# Designing a nanobody against Orf9

The target is Orf9, an IncH1 plasmid conjugative transfer protein from Enterobacteriaceae.

Target sequence: MTYVLKDNRNNEARVDYTFIVNEQSPMEISVTPKYSNKFMRAPLDLSLRSSVKLAHSADSIDNVTFKLNGKPVDGGKNYWSQTFENIMEGSYKLEMDVVSTQGQRGVVVVDFDVIPNTPPYM

Starting nanobody, numbered sequentially along the chain: QVQLVESGGGLVQPGGSLRLSCAASGFTFSDSSMNWYRQVPGQGLEWVTSIFRSGSTFYADSVKGRFTVSRDNPKSTVSLQMNSLKPEDTGVYYCMALLGDGNPSYHWGQGTQVTVSS

The predicted pose of the binder on its target:
């Protein structure tokens, strides 16, 4: 923002903040999980739709990886449409890790739980 | 060592309310999903409701709209508010903690009796 119409006489003071601009908008990742049943019962299928907005217009996506509970997983060819099938009961952390060609990194975590289909033995 | 202790059961008339509580110890409560099951006379163990680590809640169709599950992570408790109780809600209510990632363990309380009768 620069409207120095009335302050043109003090030009030397106005430019200091322009050259110290830090990138304030990191990579933005949106995820939309869909689950195969409303009760979160095993076995569960997870469809994950995602989108990535890079911080810089000249940047591009270099690599996208997914981990489920720290273990690499592959839900399909396209990062924006992943399917993870036959998930049994337990507590889960799905991590989507995005690296750009300019070296920016974004991580999104989807936490979910799956309950047993039948009551476990007491 | 993991411990779950239910409380709050009792005798109530149809249409009445009860609030069950489950006190947990011996594990990181915020890492668990918490679940309520019930043993109905003459039937097997039946899932009632779950509350996940995120706070997301899920209910069996037979209790949806009448029961509300909640958790208090600082106090390591899960609660079940039961409203508009019916005779078919009679049973022993158990809380269960599901712990683990990919190889879960199941931890059960001893149960609390709920009786809905005139």
């Amino acid at each position: 923002m620069t409207y120095v119409l009335k302050d043109n006489r003090n030009n030397e003071a106005r430019v200091d903040y322009t050259f110290i601009v830090n990138e304030q908008s990191p990579m933005e990742i949106s995820v939309t999980p869909k689950y195969s049943n409303k009760f979160m019962r095993a076995p569960l299928d997870l469809s994950l739709r995602s989108s990535v907005k890079l911080a810089h217009s000249a940047d591009s996506i270099d690599n996208v990886t997914f981990k489920l509970n720290g273990k690499p997983v592959d839900g399909g060819k396209n990062y924006w449409s992943q399917t993870f099938e036959n998930i049994m009961e337990g507590s889960y952390k799905l991590e989507m890790d995005v690296v750009s060609t300019q070296g920016q990194r974004g991580v999104v975590v989807v936490d979910f739980d799956v309950i047993p289909n039948t009551p476990p033995y007491m | 060592q993991v411990q779950l202790v239910e409380s709050g059961g009792g005798l109530v008339q149809p249409g009445g309310s009860l609030r069950l509580s489950c006190a947990a110890s011996g594990f990181t409560f915020s890492d668990s999903s918490m679940n309520w099951y019930r043993q109905v006379p003459g039937q097997g163990l039946e899932w009632v409701t779950s509350i996940f680590r995120s706070g997301s809640t899920f209910y069996a169709d037979s209790v949806k709209g009448r029961f509300t599950v909640s958790r208090d992570n600082p106090k390591s408790t899960v609660s079940l508010q039961m409203n508009s109780l019916k005779p078919e809600d009679t049973g022993v209510y158990y809380c269960m903690a599901l712990l683990g990632d990919g190889n879960p363990s199941y931890h059960w309380g001893q149960g609390t009796q709920v009786t809905v009768s005139s």

All structures and binding effects here are computed predictions, not measurements.

1. We begin with p.Asp31Tyr/p.Phe52Asn, in CDR1 and CDR2. The starting nanobody has no reliable pose, so neither old residue has known contacts. If tested, this design is predicted to come out behind the start. Its pose is also uncertain, so contacts cannot explain the decline. The start remains the working design.

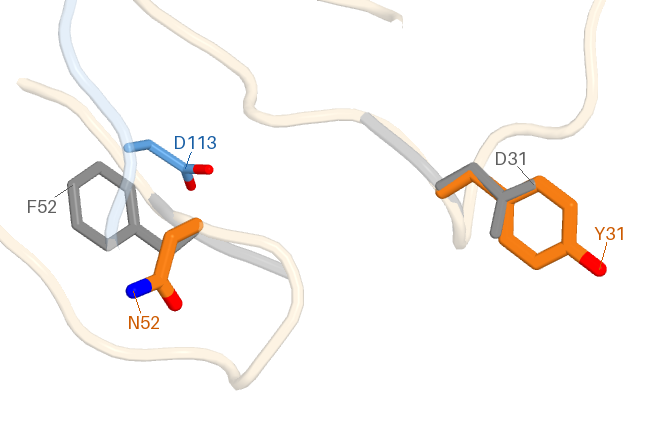
p.Asp31Tyr/p.Phe52Asn near target Asp113, with the old binder laid onto the new pose, old side chains gray, new ones orange and target residues blue. These views use one predicted model apiece and draw its polar contacts as dashes; the text goes by what most predictions agree on, which may be fewer bonds.

2. Next, p.Ser50Gln/p.Leu98His changes CDR2 and CDR3 residues whose partners are likewise unknown. The target is expected to find this nanobody a looser partner. A longer amide and a polar ring yield no dependable pose, and both are dropped.

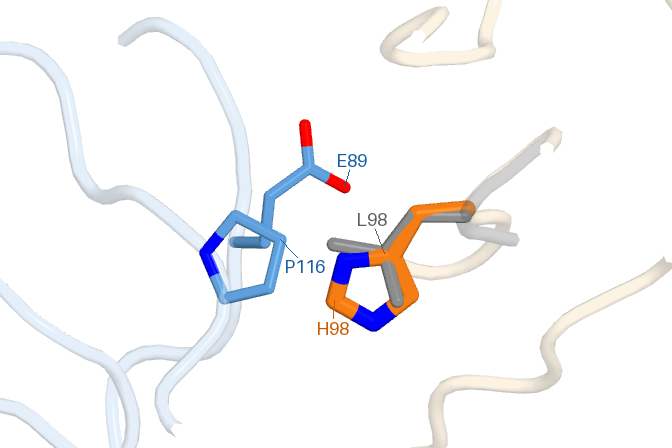
p.Leu98His near target Glu89 and Pro116, with the old binder laid onto the new pose.

3. The pair p.Ser50Phe/p.Asp101Lys adds an aromatic ring to CDR2 and reverses a charge in CDR3, again without known contacts. With these mutations, the modelled complex seems more loosely bound. The placement stays unresolved, leaving no structural explanation, and we keep the start.

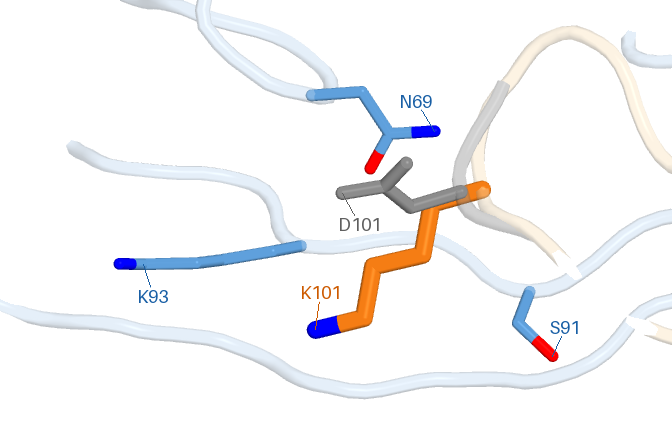
p.Asp101Lys near target Asn69, Ser91 and Lys93, with the old binder laid onto the new pose.

4. In p.Thr57Ile/p.Leu99Val, a CDR2 hydroxyl is removed and a CDR3 side chain shortened, neither with an assigned partner. When you put these into the binder, predicted affinity falls. No trustworthy pose emerges to say why, and the start stands.

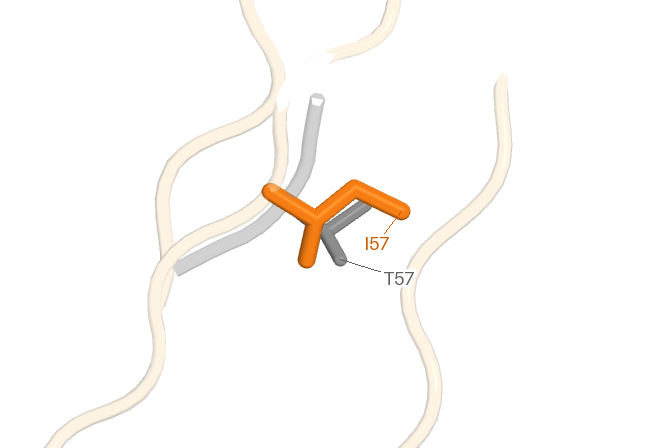
p.Thr57Ile, with the old binder laid onto the new pose and no target residue close enough to draw.

5. Now p.Phe58Gly/p.Asp101Gly strips one side chain from CDR2 and one from CDR3, their contacts still unknown. The model says this greatly strengthens the interface, and it becomes the working design. A credible pose appears: binder Gly101 grazes target Asn69, Gly90 and Ser91, while Gly58 makes no consistent contact. Glycine may let CDR3 lie close to the target strand, though neither mutation is isolated.

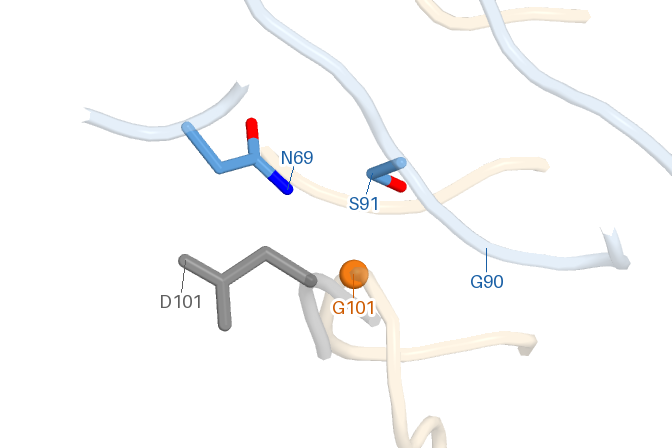
p.Asp101Gly beside target Asn69, Gly90 and Ser91.

6. Both mutations in p.Gly101Ile/p.Pro104Ala fall in CDR3. Binder Gly101 brushes target Asn69, Gly90 and Ser91, and Pro104 rests against target Glu89 and Gly90. If tested, this design should fall far behind the working design, by prediction. The pose becomes unreliable, and we discard the pair. A branched side chain may crowd the strand, or losing proline may slacken the loop.

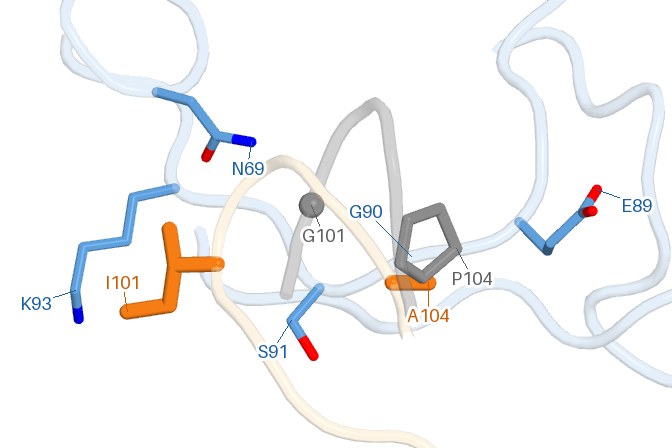
p.Gly101Ile/p.Pro104Ala near target Asn69, Glu89, Gly90 and Ser91.

7. Consider p.Arg53Ile/p.Tyr106Asn. In CDR2, Arg53 forms a salt bridge with target Asp113, hydrogen-bonds to the target backbone at Tyr92 and Phe112, and lies against target Ser91. In CDR3, Tyr106 hydrogen-bonds to target Glu89 and covers target Pro116 and Pro120. The target is predicted to find this a much looser partner. No clear pose survives, plausibly because isoleucine cannot supply arginine's polar bonds and asparagine cannot replace a ring. Neither is kept.

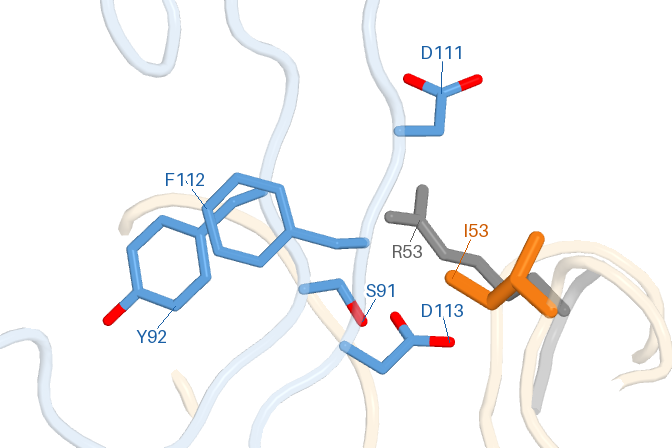
p.Arg53Ile near target Tyr92, Phe112 and Asp113, with the variant laid onto the earlier pose.

8. The pair p.Phe52Gln/p.Tyr106Phe changes two aromatic residues. Binder Phe52 lies against target Met40, Asp113 and Ile115, while Tyr106 meets target Glu89, Pro116 and Pro120. With these mutations, the modelled complex seems more tightly bound, and both join the working design. Gln52 now hydrogen-bonds to the backbone of target Asp113. Phe106 keeps the ring's packing without the hydrogen bond to Glu89, and framework Tyr37 loses touch with target Pro120. The new backbone bond may outweigh these losses, and the hydroxyl at 106 appears dispensable.

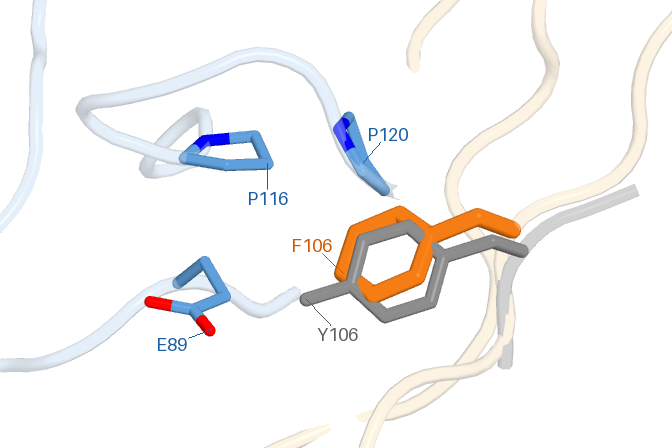
p.Tyr106Phe against target Glu89, Pro116 and Pro120.

9. In p.Gln52Lys/p.Gly102Ala, binder Gln52 starts out bonded to the backbone of target Asp113, and CDR3 Gly102 skims target Asn69, Glu89 and Tyr92. When you make these changes, predicted affinity falls sharply. The pose is no longer dependable, so we reject them. Lysine might seem suited to a nearby aspartate, but it may not reproduce the amide's backbone bond. Alanine's share is unknown.

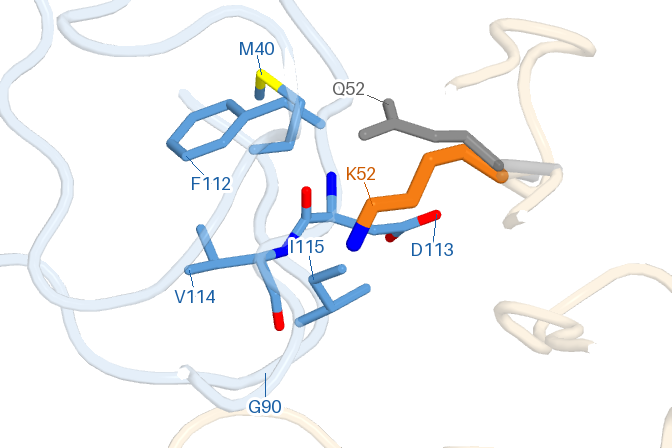
p.Gln52Lys near target Met40, Asp113 and Ile115, with the variant laid onto the earlier pose.

10. Next comes p.Asp31Gly/p.Leu98Lys. Binder Asp31 only grazes target Ser91, while Leu98 sits against target Gly90. The model says these mutations greatly weaken the interface, and they are set aside. With no reliable pose, we can only infer that a charge is unwelcome where leucine covered the target's glycine.

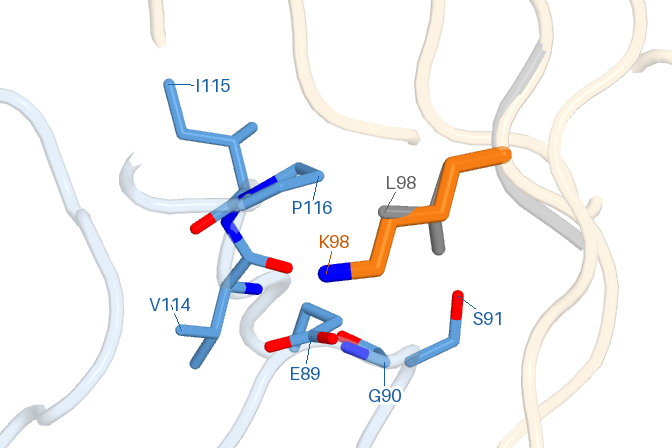
p.Leu98Lys near target Gly90, Val114 and Pro116, with the variant laid onto the earlier pose.

11. The pair p.Ser33Arg/p.Arg53Ala moves an arginine from CDR2 to CDR1. Binder Ser33 touches target Asp113, the salt-bridge partner of Arg53. If tested, this design is expected to come out far behind the working design, which stays. The pose is uncertain. Charge alone seems insufficient, probably because arginine must sit where it can also reach the target backbone.

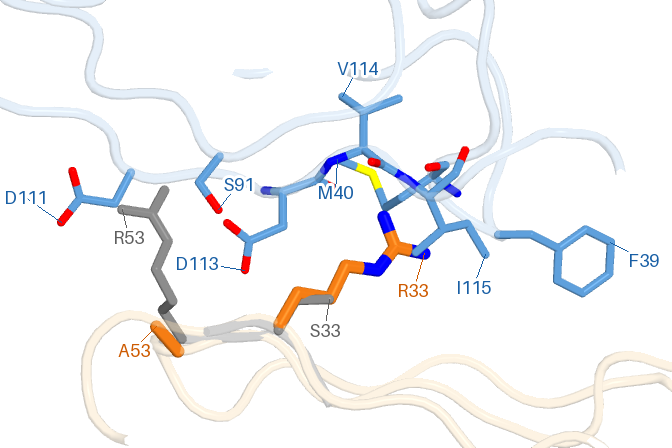
p.Ser33Arg/p.Arg53Ala near target Ser91, Asp111 and Asp113, with the variant laid onto the earlier pose.

12. With p.Ser33Asp/p.Leu98Val, we alter the binder residues that touch target Asp113 and Gly90, respectively. The target is predicted to find this a far looser partner. No firm placement remains, and the pair is dropped. Aspartate may repel target Asp113, and valine may be too short to cover Gly90.

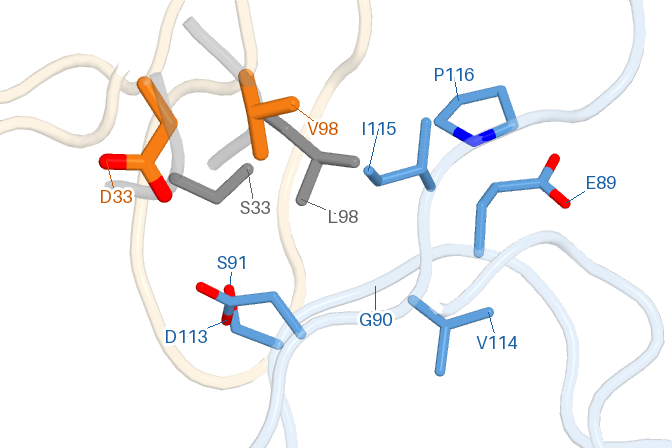
p.Ser33Asp/p.Leu98Val near target Gly90, Ser91 and Asp113.

13. In p.Gly58Phe/p.Gly102Gln, position 58 returns to its original residue. Binder Gly58 has no stable partner, and Gly102 lightly touches target Asn69, Glu89 and Tyr92. With these mutations, the modelled complex seems much more tightly bound, and both enter the working design. Phe58 packs against target Phe39 and Met40, and Gln102 against target Tyr92. Binder Gly101 gains a backbone-to-backbone hydrogen bond with target Ser91, while framework Trp47 loses contact with target Arg41. Added packing at two sites probably helps. Since Phe58 fits here, the gain in design 5 more likely came from position 101.

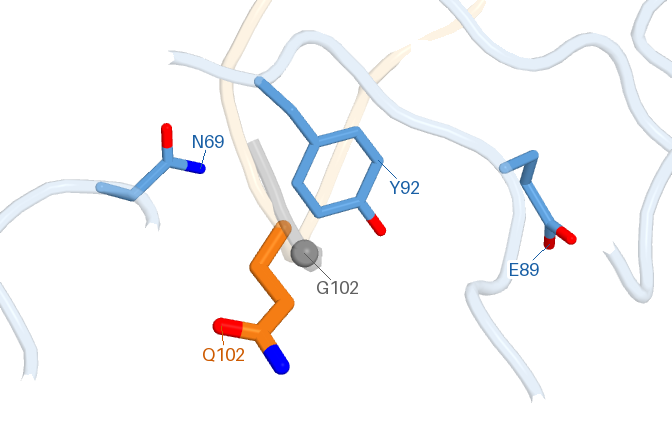
p.Gly102Gln beside target Asn69, Glu89 and Tyr92.

14. The pair p.Gln52His/p.Gly100Lys changes two backbone-binding residues. Binder Gln52 bonds to target Asp113, and CDR3 Gly100 pairs its own backbone with that of target Ser91. When you put these in, predicted affinity drops steeply, so neither is retained. The pose becomes doubtful. Lysine may obstruct the close backbone approach, and histidine may miss glutamine's hydrogen bond.

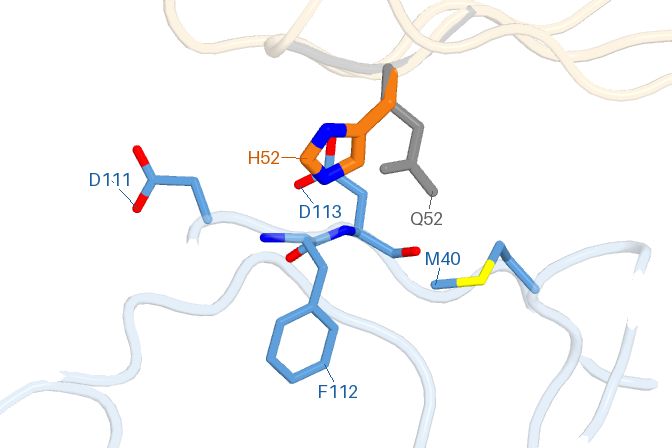
p.Gln52His near target Met40, Phe112 and Asp113, with the variant laid onto the earlier pose.

15. Now take p.Ser33Asn/p.Tyr59Leu. Binder Ser33 lies against target Asp113, and Tyr59 in CDR2 just reaches target Phe39. The model says this pair severely weakens the interface. It gives no convincing pose and is discarded. Arginine, aspartate and asparagine at 33 have all accompanied large predicted losses, suggesting limited room, though each came with a second mutation.

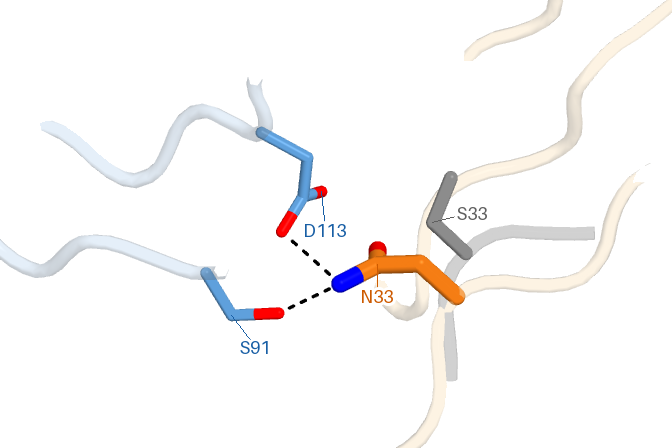
p.Ser33Asn near target Ser91 and Asp113.

16. In p.Tyr59Pro/p.Gly101Arg, binder Tyr59 has only its light contact with target Phe39, while Gly101 shares a backbone hydrogen bond with target Ser91. If tested, this design is predicted to trail the working design by far. Its pose is unresolved, and we leave it behind. Proline may distort CDR2, and arginine may crowd a position where only glycine has accompanied a reliable pose.

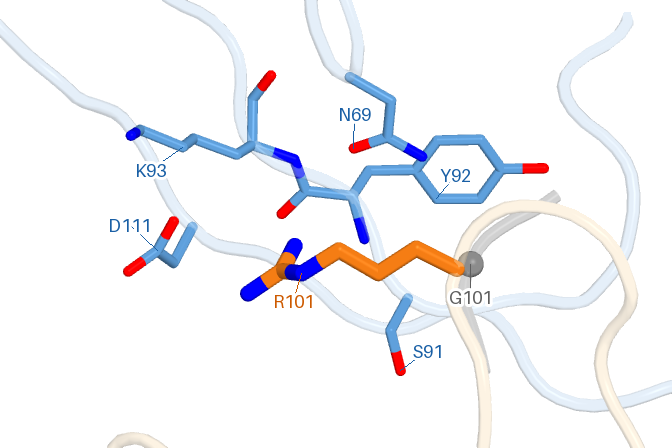
p.Gly101Arg near target Asn69, Ser91 and Lys93, with the variant laid onto the earlier pose.

The best overall is design 13, which carries p.Phe52Gln/p.Asp101Gly/p.Gly102Gln/p.Tyr106Phe. It has a confidently modelled interface and is predicted to bind far better than the start.

Final sequence: QVQLVESGGGLVQPGGSLRLSCAASGFTFSDSSMNWYRQVPGQGLEWVTSIQRSGSTFYADSVKGRFTVSRDNPKSTVSLQMNSLKPEDTGVYYCMALLGGQNPSFHWGQGTQVTVSS

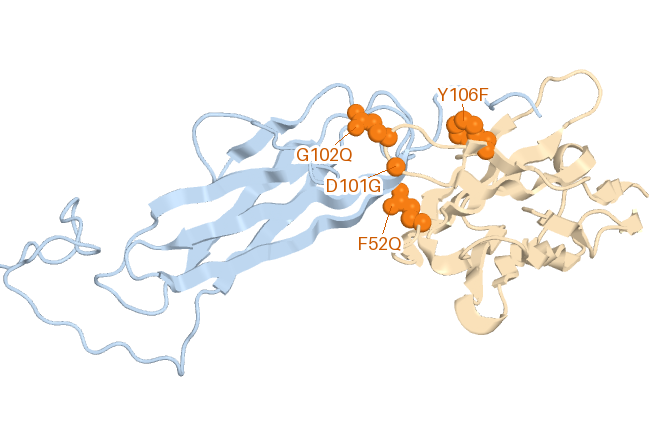
The final complex, with the target pale blue, the binder pale orange and side chains that differ from the start as orange spheres.

What does this target want? Because mutations came in pairs, single-position preferences remain inferences. The predictions favor a polar cluster around target Asp113: arginine at binder position 53 for the salt bridge and backbone bonds, glutamine at 52 and a small serine at 33. Along target Glu89 to Tyr92, they favor glycines at binder positions 100 and 101 for backbone pairing, with Leu98, Gln102 and Pro104 packing alongside.

Nonpolar surfaces carry much of the rest. Binder Phe58 and Trp47 meet target Phe39, while binder Phe106, Met96, Tyr37, Leu45, Tyr94 and Trp108 cover the proline-rich tail from target Pro116 to Met122. Binder Asp61 adds a salt bridge to target Lys38. The predictions argue against bulk at binder positions 33, 100 and 101, charge or a shorter side chain at 98, lysine or histidine at 52, and giving up Arg53 or the ring at 106.